Q: The surface in question is a patch of strands and neighbouring loops on formylmethanofuran dehydrogenase from Candidatus Methanollivieraceae, possibly a single domain of it. The binder covering it is a nanobody.

Target: MTFDLTIVTYEDRDIFREEDIFSESYIERAAVIELDEEEMKRYGVSEGENILLHNDDGEVVVKVKRSEEEGGGIGYMPRSPWSSILLSEETKGGILGYKHIKVNAKKTNAPVTDLKVLFK

Starting nanobody: QVQLVESGGGLVRTGGSLRLSCAASGSSFSIIMMKWYRQAPGLQREWIATIFNDGFQSYASSVEGRFTGSRENEETVYLYLNNLEPEDTAVYYCEVPDIDLKQKYWGQGTQVTVSS

Computed backbone of the complex, before any changes:
């Protein structure tokens, strides 16, 4: 039910350049985590379903997409408010944008976390 | 834009060990991880390991506990193959993804043959 992931964040050019971050299209591109097909089967998660990601720094609900990258225990997220809420204070200093973010994950029926909640 | 060269393959008896290496050159991007795949004759290429630049590692269940990766630096990774069995016979490839551009770069592979 609950499983561990290491998240690798990446910069997506379309997400980085988006001017309307409240648009549905932005949220659909940015509030995602990409998982390997075999990992999805192992944990009973399907593309389009939501998962709750949690660690000592924060928590966030995002939508699962299929990843082209194979690798057990690894998830890929574009750099965005959704991935940033999981970063430690040290990582938020901007030095290591590809830092490996450790989280606990579980399938949820909760909606993707509202962008307004991610801004304090 | 990266070139990859695998080496270290060879013929070994069942129960033996080998060390494979993958060397990257000419990279135009930061290499966060290097991945190992293998392909036995007539089968599809199989992912077996991912080695991150900070030492974090992930393995396919078929090799976990027997294969161990290590990363010497950003451009070089090793894969230690221990307790080899005939079923491990394959061409072993390394792959480096440019995650930002969603591009994958492959080496030409190194042959590992495990005899009874």
């Amino acid at each position: 039910m609950t499983f561990d992931l290491t998240i690798v964040t990446y910069e997506d050019r379309d997400i980085f350049r988006e001017e309307d971050i409240f648009s549905e299209s932005y949220i659909e591109r940015a509030a995602v985590i990409e998982l390997d097909e075999e990992e999805m089967k192992r944990y009973g998660v399907s593309e389009g379903e939501n998962i709750l990601l949690h660690n000592d720094d924060g928590e966030v609900v995002v939508k699962v997409k299929r990843s082209e990258e194979e690798g057990g225990g690894i998830g890929y997220m574009p750099r965005s408010p959704w991935s940033s809420i999981l970063l430690s204070e040290e990582t938020k200093g901007g030095i290591l944008g590809y830092k490996h973010i450790k989280v606990n994950a579980k399938k949820t029926n909760a909606p993707v976390t509202d962008l307004k909640v991610l801004f304090k | 834009q990266v070139q990859l060269v695998e080496s270290g393959g060879g013929l070994v008896r069942t129960g033996g060990s080998l060390r494979l290496s993958c060397a990257a050159s000419g990279s135009s991007f930061s290499i966060i991880m290097m991945k190992w795949y293998r392909q036995a004759p007539g089968l599809q290429r199989e992912w077996i390991a991912t080695i991150f630049n900070d030492g974090f590692q992930s393995y396919a269940s078929s090799v976990e506990g027997r294969f161990t990766g290590s990363r010497e630096n950003e451009e070089t990774v090793y894969l230690y193959l221990n307790n080899l069995e005939p079923e491990d016979t394959a061409v072993y490839y390394c792959e480096v993804p440019d995650i930002d551009l969603k591009q994958k770069y492959w080496g030409q592979g190194t042959q590992v043959t495990v005899s009874s």

What does this surface offer, and how does the nanobody meet it?

A: The target presents a hydrophobic stretch of Val8, Tyr10, Ile74 and Tyr76, flanked by Tyr98 and His100, with an acidic loop carrying Glu69 and Glu70. The nanobody lays Met33, Phe52 and Ile99 on that stretch, while its Lys35 and Lys102 pair with target Glu69 and Glu34. Numbering is sequential along each chain, with no antibody scheme. All structures and effects here come from computation, and none from experiment.

Q: Each candidate is compared with the template, the best design so far. What does Ser58Ile in the nanobody's CDR2 do?

A: It is expected to help, and the candidate becomes the template. Serine hydrogen-bonds to the backbone of target Gly72, whereas isoleucine only grazes target Thr6, Gly72 and Ile74. The nanobody shifts: its Met33 reaches target Ile74 and its Asp100 pairs with target Arg79, while its Lys35 loses target Glu69. The benefit may lie in this reseating.

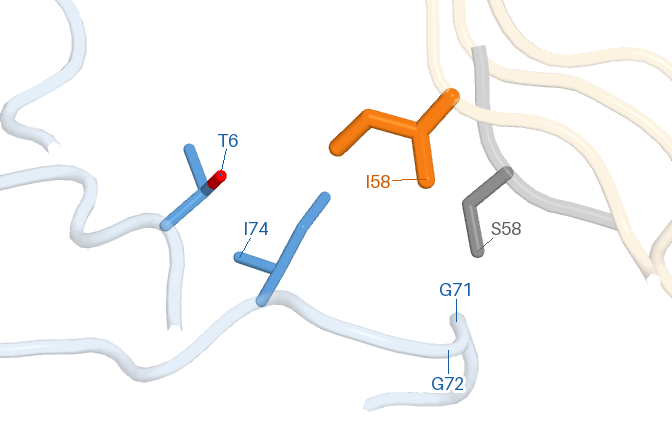
Ser58Ile near target Thr6, Gly72 and Ile74, with the old side chain gray, the new one orange and target residues blue. Here and below, any dashes link polar atoms that lie close in one sampled model; some don't hold up in repeat predictions, and the text doesn't count them.

Q: What about Phe52Tyr and Ile58Met in CDR2, with Ile99Tyr in CDR3?

A: This candidate is far less likely to bind, by the model, and has no reliable placement. In the template, Phe52 rests on target Thr6, Val8, Ile74 and His100, and Ile99 on target Val8 and Tyr10. Larger, more polar tyrosines might fit poorly there, but no mutation can be singled out.

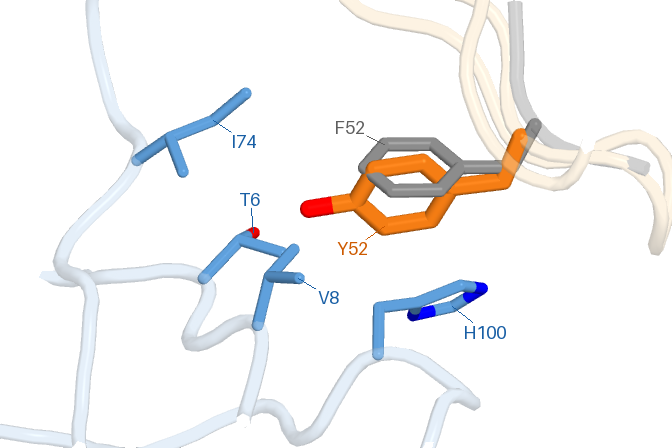
Phe52Tyr laid onto the template's pose, with target Thr6, Val8, Ile74 and His100.

Q: And Ser30Arg in CDR1?

A: It is predicted to be harmful. Ser30 has no steady target contact in this template, and with arginine the nanobody's position becomes uncertain. The contacts do not explain why.

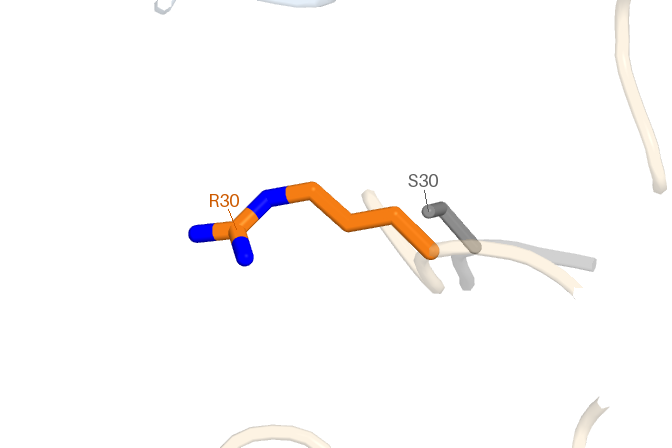
Ser30Arg, with no target residue near enough to draw.

Q: Suppose Lys35Ser in CDR1 is paired with Asp100Lys in CDR3?

A: The pair is predicted to destabilize the complex severely, leaving no dependable pose. Lys35 hydrogen-bonds to the backbone of target Glu70, and Asp100 engages the backbone of target Glu11 and the charge of target Arg79. Serine may be too short, and lysine could repel that arginine; either might be responsible.

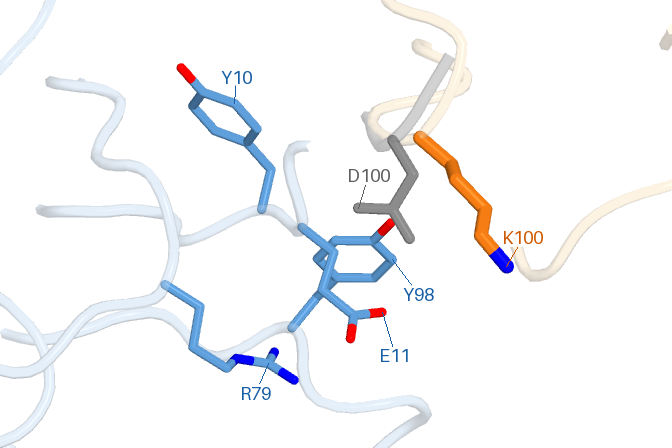
Asp100Lys with target Tyr10, Glu11, Arg79 and Tyr98.

Q: How do Gln57Thr in CDR2 and Ile99Leu in CDR3 fare?

A: Together they are predicted to stabilize the complex, and both enter the template. Position 57 has no steady target contact either way. Leu99 keeps target Tyr10 and trades target Val8 for Glu69 and Tyr76. The nanobody's Lys35 regains its salt bridge to target Glu69, though its Asp100 loses target Arg79. Leucine's different branching may suit the aromatic surface, but its share is not isolated.

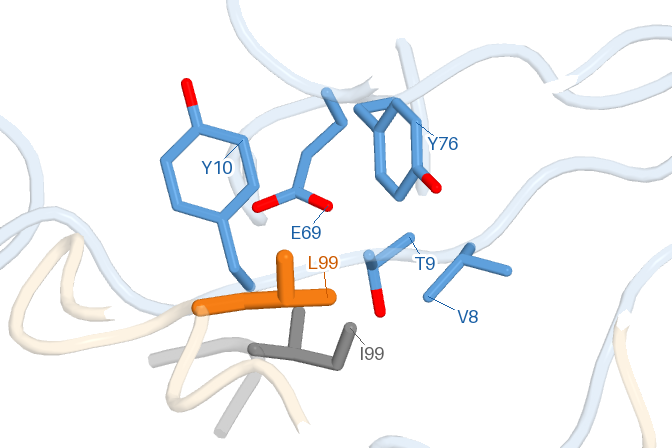
Ile99Leu with target Val8, Tyr10, Glu69 and Tyr76.

Q: What does Ser30Arg do on this template?

A: Here it is predicted to be harmless, with no gain, and is not adopted. Ser30 now touches target Tyr98 and hydrogen-bonds to it; arginine keeps the touch without the bond. A mutation's effect can depend on the design around it.

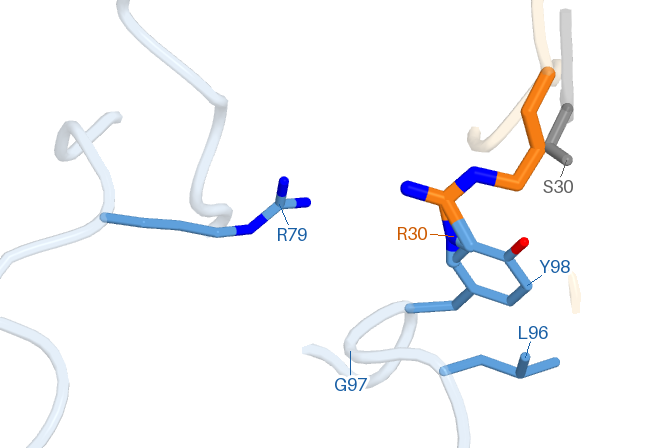
Ser30Arg with target Arg79, Gly97 and Tyr98.

Q: And Leu99Pro in CDR3?

A: It is expected to make little difference, so leucine stays. Of leucine's target partners, Tyr10, Glu69 and Tyr76, the compact proline retains only Tyr76. The nanobody's Lys35 leaves target Glu69 and Glu70 for the Gly71 backbone, and its Met33 reaches target Ile74, perhaps offsetting the losses.

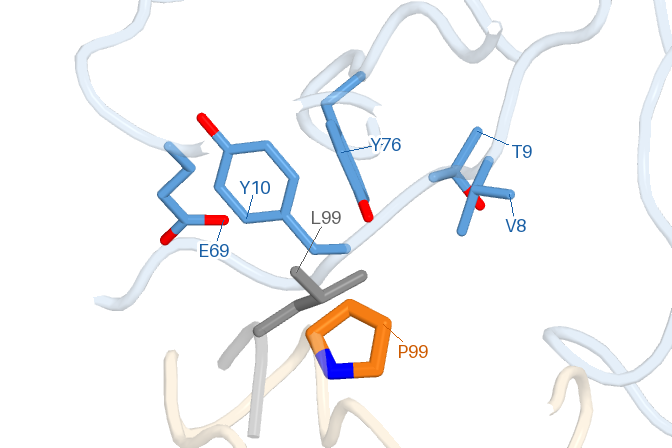
Leu99Pro with target Tyr10, Glu69 and Tyr76.

Q: What comes of Ile32Leu and Met33Glu in CDR1?

A: They are expected to hurt. Leu32 keeps target Tyr98 and adds Val8. Glu33 stays against target Tyr76 and hydrogen-bonds to it, but brings a negative charge close to target Glu69. Repulsion is a plausible cause, though neither mutation appears alone.

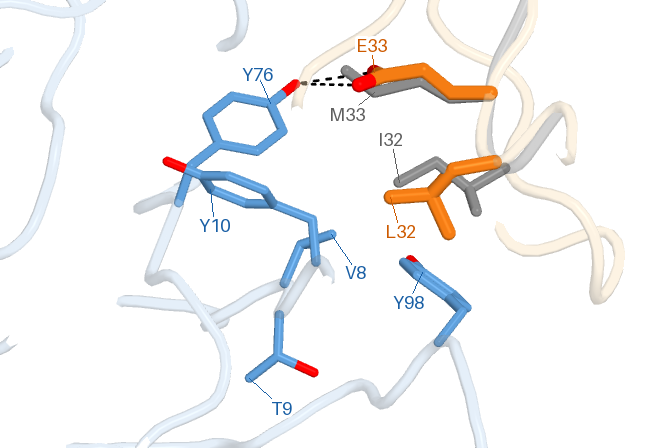
Ile32Leu and Met33Glu, with the old binder laid onto the new pose, near target Val8, Tyr76 and Tyr98.

Q: What about Ile32Lys by itself?

A: By the model, binding is about as likely as before, and the template stands. Isoleucine's contact with target Tyr98 gives way to a hydrogen bond from lysine to the backbone of target Thr9, and the nanobody's Ser30 also leaves Tyr98. The exchange seems roughly even.

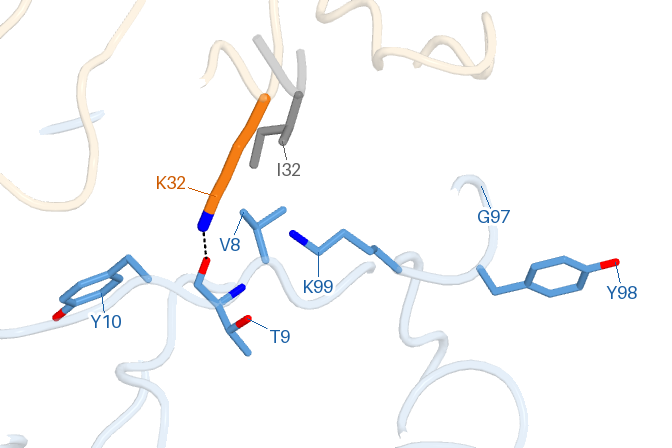
Ile32Lys with target Val8, Thr9 and Tyr98.

Q: How does Asp54Ser in CDR2 turn out?

A: It is predicted to be very harmful, and no convincing pose emerges. Asp54 lies against target His100 and hydrogen-bonds to it. Serine is shorter and uncharged, so it may be unable to hold that histidine.

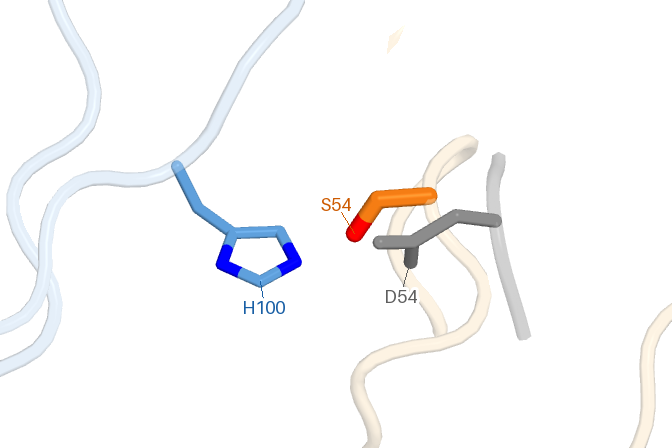
Asp54Ser laid onto the template's pose, with target His100.

Q: And next door, Asn53Phe?

A: This is expected to hurt greatly. Asparagine just brushes target Tyr98, and phenylalanine does little more, skimming target Tyr98 and Lys99. Meanwhile the nanobody's Ser30 and Ile32 both lose Tyr98, suggesting that the ring disturbs its neighbours without gaining a useful contact.

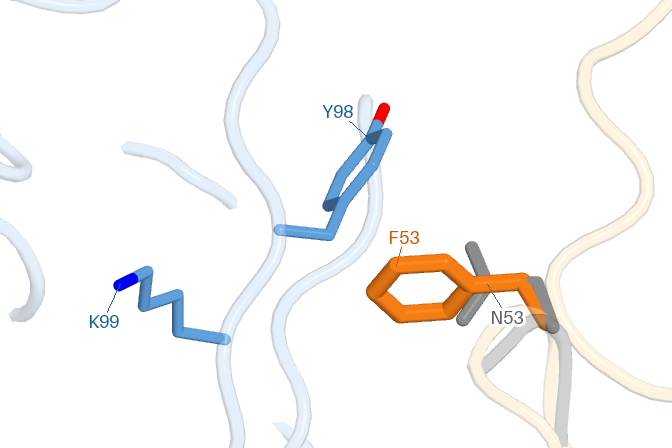
Asn53Phe, with the old binder laid onto the new pose, near target Tyr98 and Lys99.

Q: What if Asn53Tyr comes with Asp54Ile?

A: The model makes binding much less likely and cannot place the nanobody with confidence. Another ring sits at 53, by target Tyr98, and isoleucine cannot replace aspartate's hydrogen bond to target His100. Given the single mutations at these positions, both could contribute.

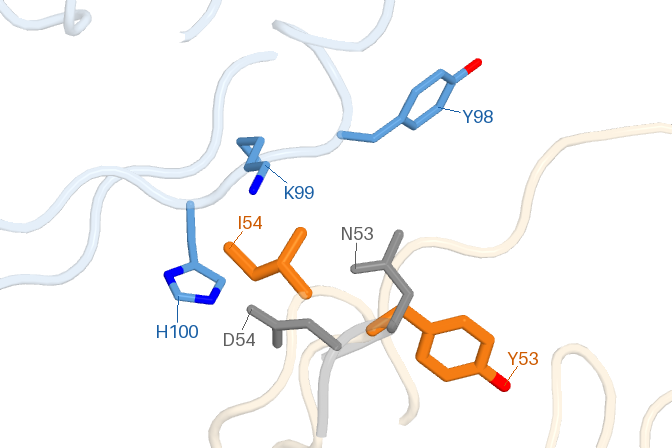
Asn53Tyr and Asp54Ile laid onto the template's pose, with target Tyr98, Lys99 and His100.

Q: What does Asp100Glu do in CDR3?

A: It is predicted to destabilize the complex. Aspartate hydrogen-bonds to the backbone of target Glu11, despite their like charges. The longer glutamate moves on to target Asp12 and Arg13, forming a salt bridge with the arginine but approaching another acid, and the nanobody's Ser30 loses target Tyr98. A new salt bridge need not repay the contacts it displaces.

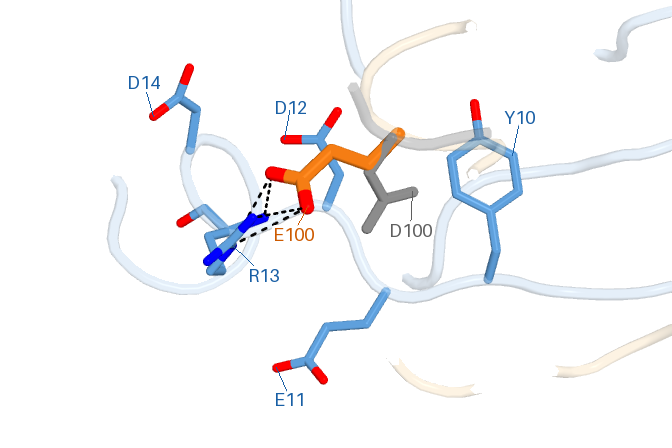
Asp100Glu, with the old binder laid onto the new pose, near target Glu11, Asp12 and Arg13.

Q: How about Ile32Val in CDR1 with Phe52Ser in CDR2?

A: A large destabilization is predicted, with no trustworthy pose. Valine shortens the side chain facing target Tyr98, and serine removes the ring covering target Val8, Ile74 and His100. Since position 32 tolerates lysine, the missing ring is the likelier cause, though that is an inference.

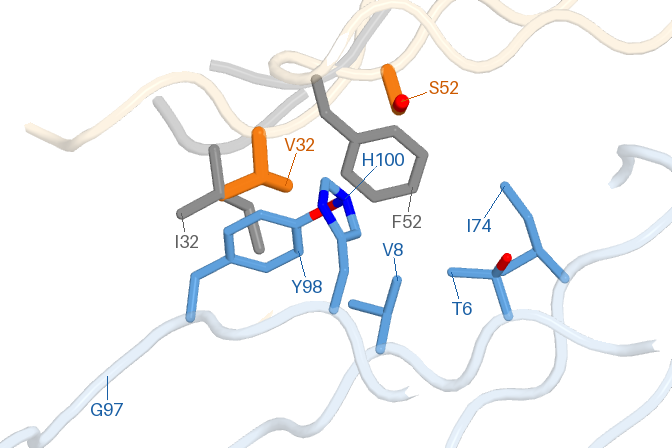
Ile32Val and Phe52Ser with target Val8, Ile74, Tyr98 and His100.

Q: And Lys35Asp, Phe52Tyr and Asp100Tyr, across all three CDRs?

A: These are expected to hurt badly, and the nanobody's placement is unresolved. Aspartate at 35 swaps a salt bridge with target Glu69 for likely repulsion. Tyr52 adds a hydroxyl by target Val8 and Ile74, and Tyr100 replaces the acid bonded to the target's Glu11 backbone. Their effects cannot be separated.

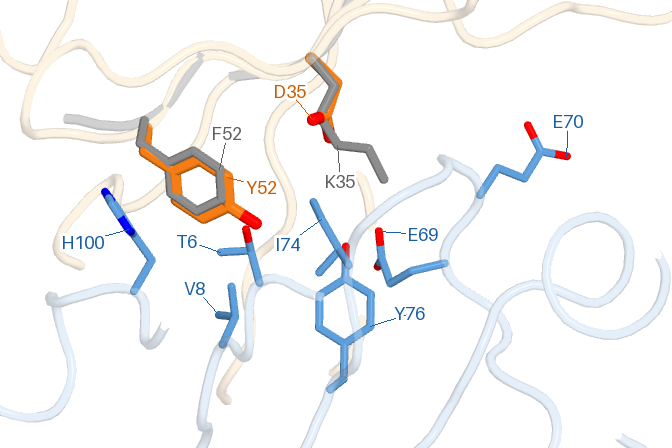
Lys35Asp and Phe52Tyr laid onto the template's pose, with target Val8, Glu69, Glu70 and Ile74.

Q: What happens with Asp100His alone?

A: The candidate is much less likely to bind, by the model. Histidine abandons target Glu11 and hydrogen-bonds to target Asp12 and the Arg13 backbone. The pose shifts, giving the nanobody's Lys35 a salt bridge to target Glu70 but parting its Ser30 from target Tyr98. As with glutamate, a larger residue seems to draw CDR3 out of place.

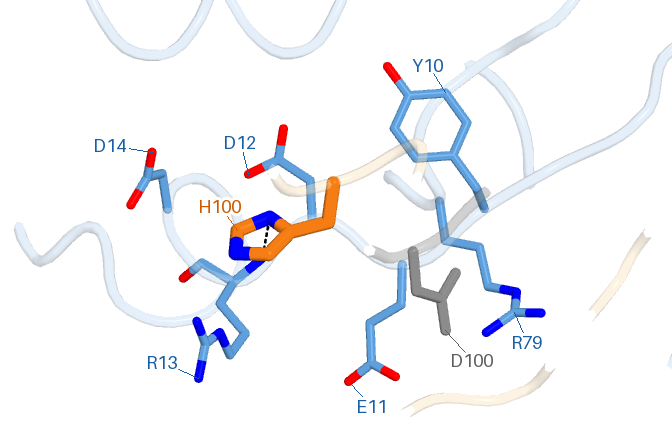
Asp100His with target Glu11, Asp12, Arg13 and Arg79.

Q: And Pro97Ala, also in CDR3?

A: It is predicted to be strongly harmful. Proline only grazes target Glu69, and alanine has no steady contact. Elsewhere, the nanobody's Leu99 loses target Tyr10 and its Ser30 loses target Tyr98. Alanine may offer neither proline's control of loop shape nor the reach to make a contact in compensation.

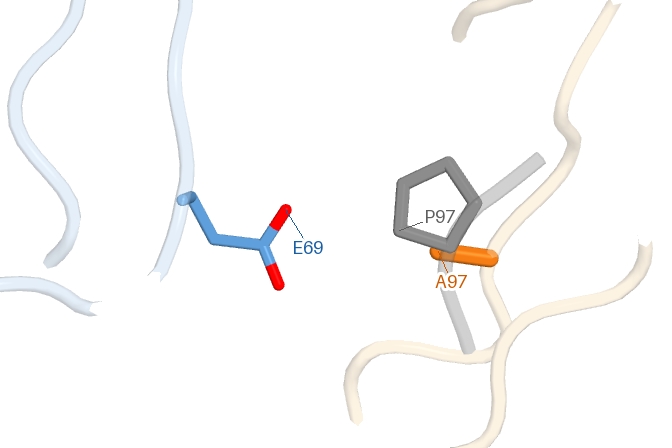
Pro97Ala with target Glu69.

Q: What of Gly55Arg in CDR2 with Leu99Pro?

A: The pair is expected to hurt a great deal, and no clear pose is found. Gly55 has no steady target contact, while Leu99 meets target Tyr10, Glu69 and Tyr76. Leu99Pro alone is neutral, which points to Gly55Arg or the combination. Perhaps CDR2 needs a backbone turn that glycine makes easily.

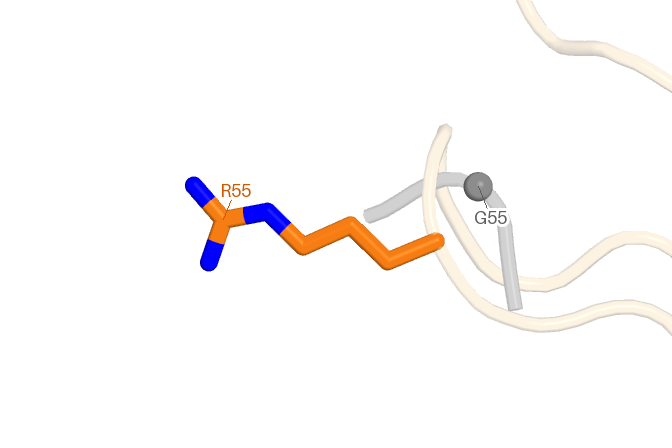
Gly55Arg laid onto the template's pose, with no target residue near enough to draw.

Q: How do Pro97Gln, Leu101Arg and Lys102Arg fare in CDR3?

A: They are predicted to be helpful, and all three join the template. Gln97 lies against target Tyr76 and hydrogen-bonds to it, a contact proline lacks. Position 101 has no steady contact before or after. Lys102 merely brushes target Tyr10, whereas Arg102 rests on it and forms salt bridges with target Glu34 and Glu69. The nanobody's Lys35 moves from target Glu69 to the Gly71 backbone. Arginine's broad charged group suits neighbouring acids, but the credit belongs to the set.

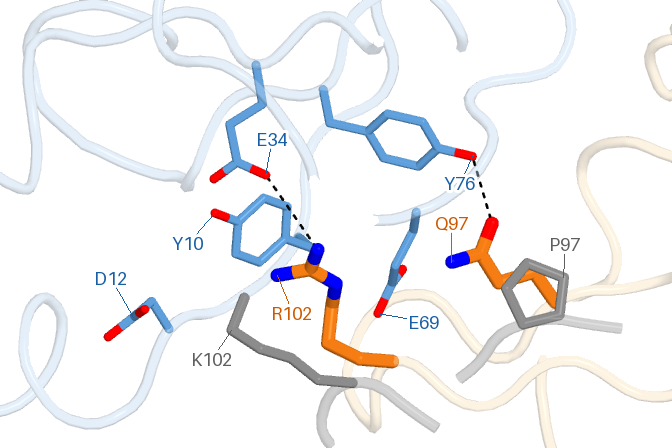
Pro97Gln and Lys102Arg with target Tyr10, Glu34, Glu69 and Tyr76.

Q: Which design is best overall?

A: The one carrying Gln57Thr, Ser58Ile, Pro97Gln, Ile99Leu, Leu101Arg and Lys102Arg. By the model it is far more likely to bind than the starting nanobody, although confidence in its interface is only moderate.

Final nanobody: QVQLVESGGGLVRTGGSLRLSCAASGSSFSIIMMKWYRQAPGLQREWIATIFNDGFTIYASSVEGRFTGSRENEETVYLYLNNLEPEDTAVYYCEVQDLDRRQKYWGQGTQVTVSS

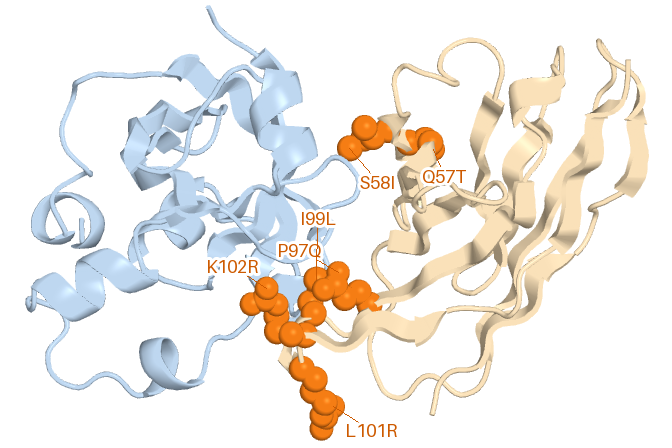
The whole final complex, target pale blue and binder pale orange, with side chains that differ from the start as orange spheres.

Q: So what does this target want from a binder?

A: The predictions favor hydrophobic cover for the target's Thr6, Val8, Ile74 and Tyr76, supplied by the nanobody's Met33, Phe52, Ile58 and Leu99, with Gln97 hydrogen-bonding to Tyr76. They favor positive side chains around the target's acids and the adjoining loop: nanobody Arg102 meets target Glu34 and Glu69, framework Arg45 meets target Glu70, and Lys35 and Lys104 bond to that loop's backbone. At nanobody position 100 they prefer the short aspartate, facing target Arg79 and the Glu11 backbone. Asp54 is also worth keeping, although its bond to target His100 is not evident in the final pose.

They disfavor aromatic rings at nanobody position 53, alanine at 97 and larger residues at 100. With less certainty, because these mutations come only in combinations, they argue against acids at 33 or 35, near target Glu69, and against replacing Phe52 or Gly55.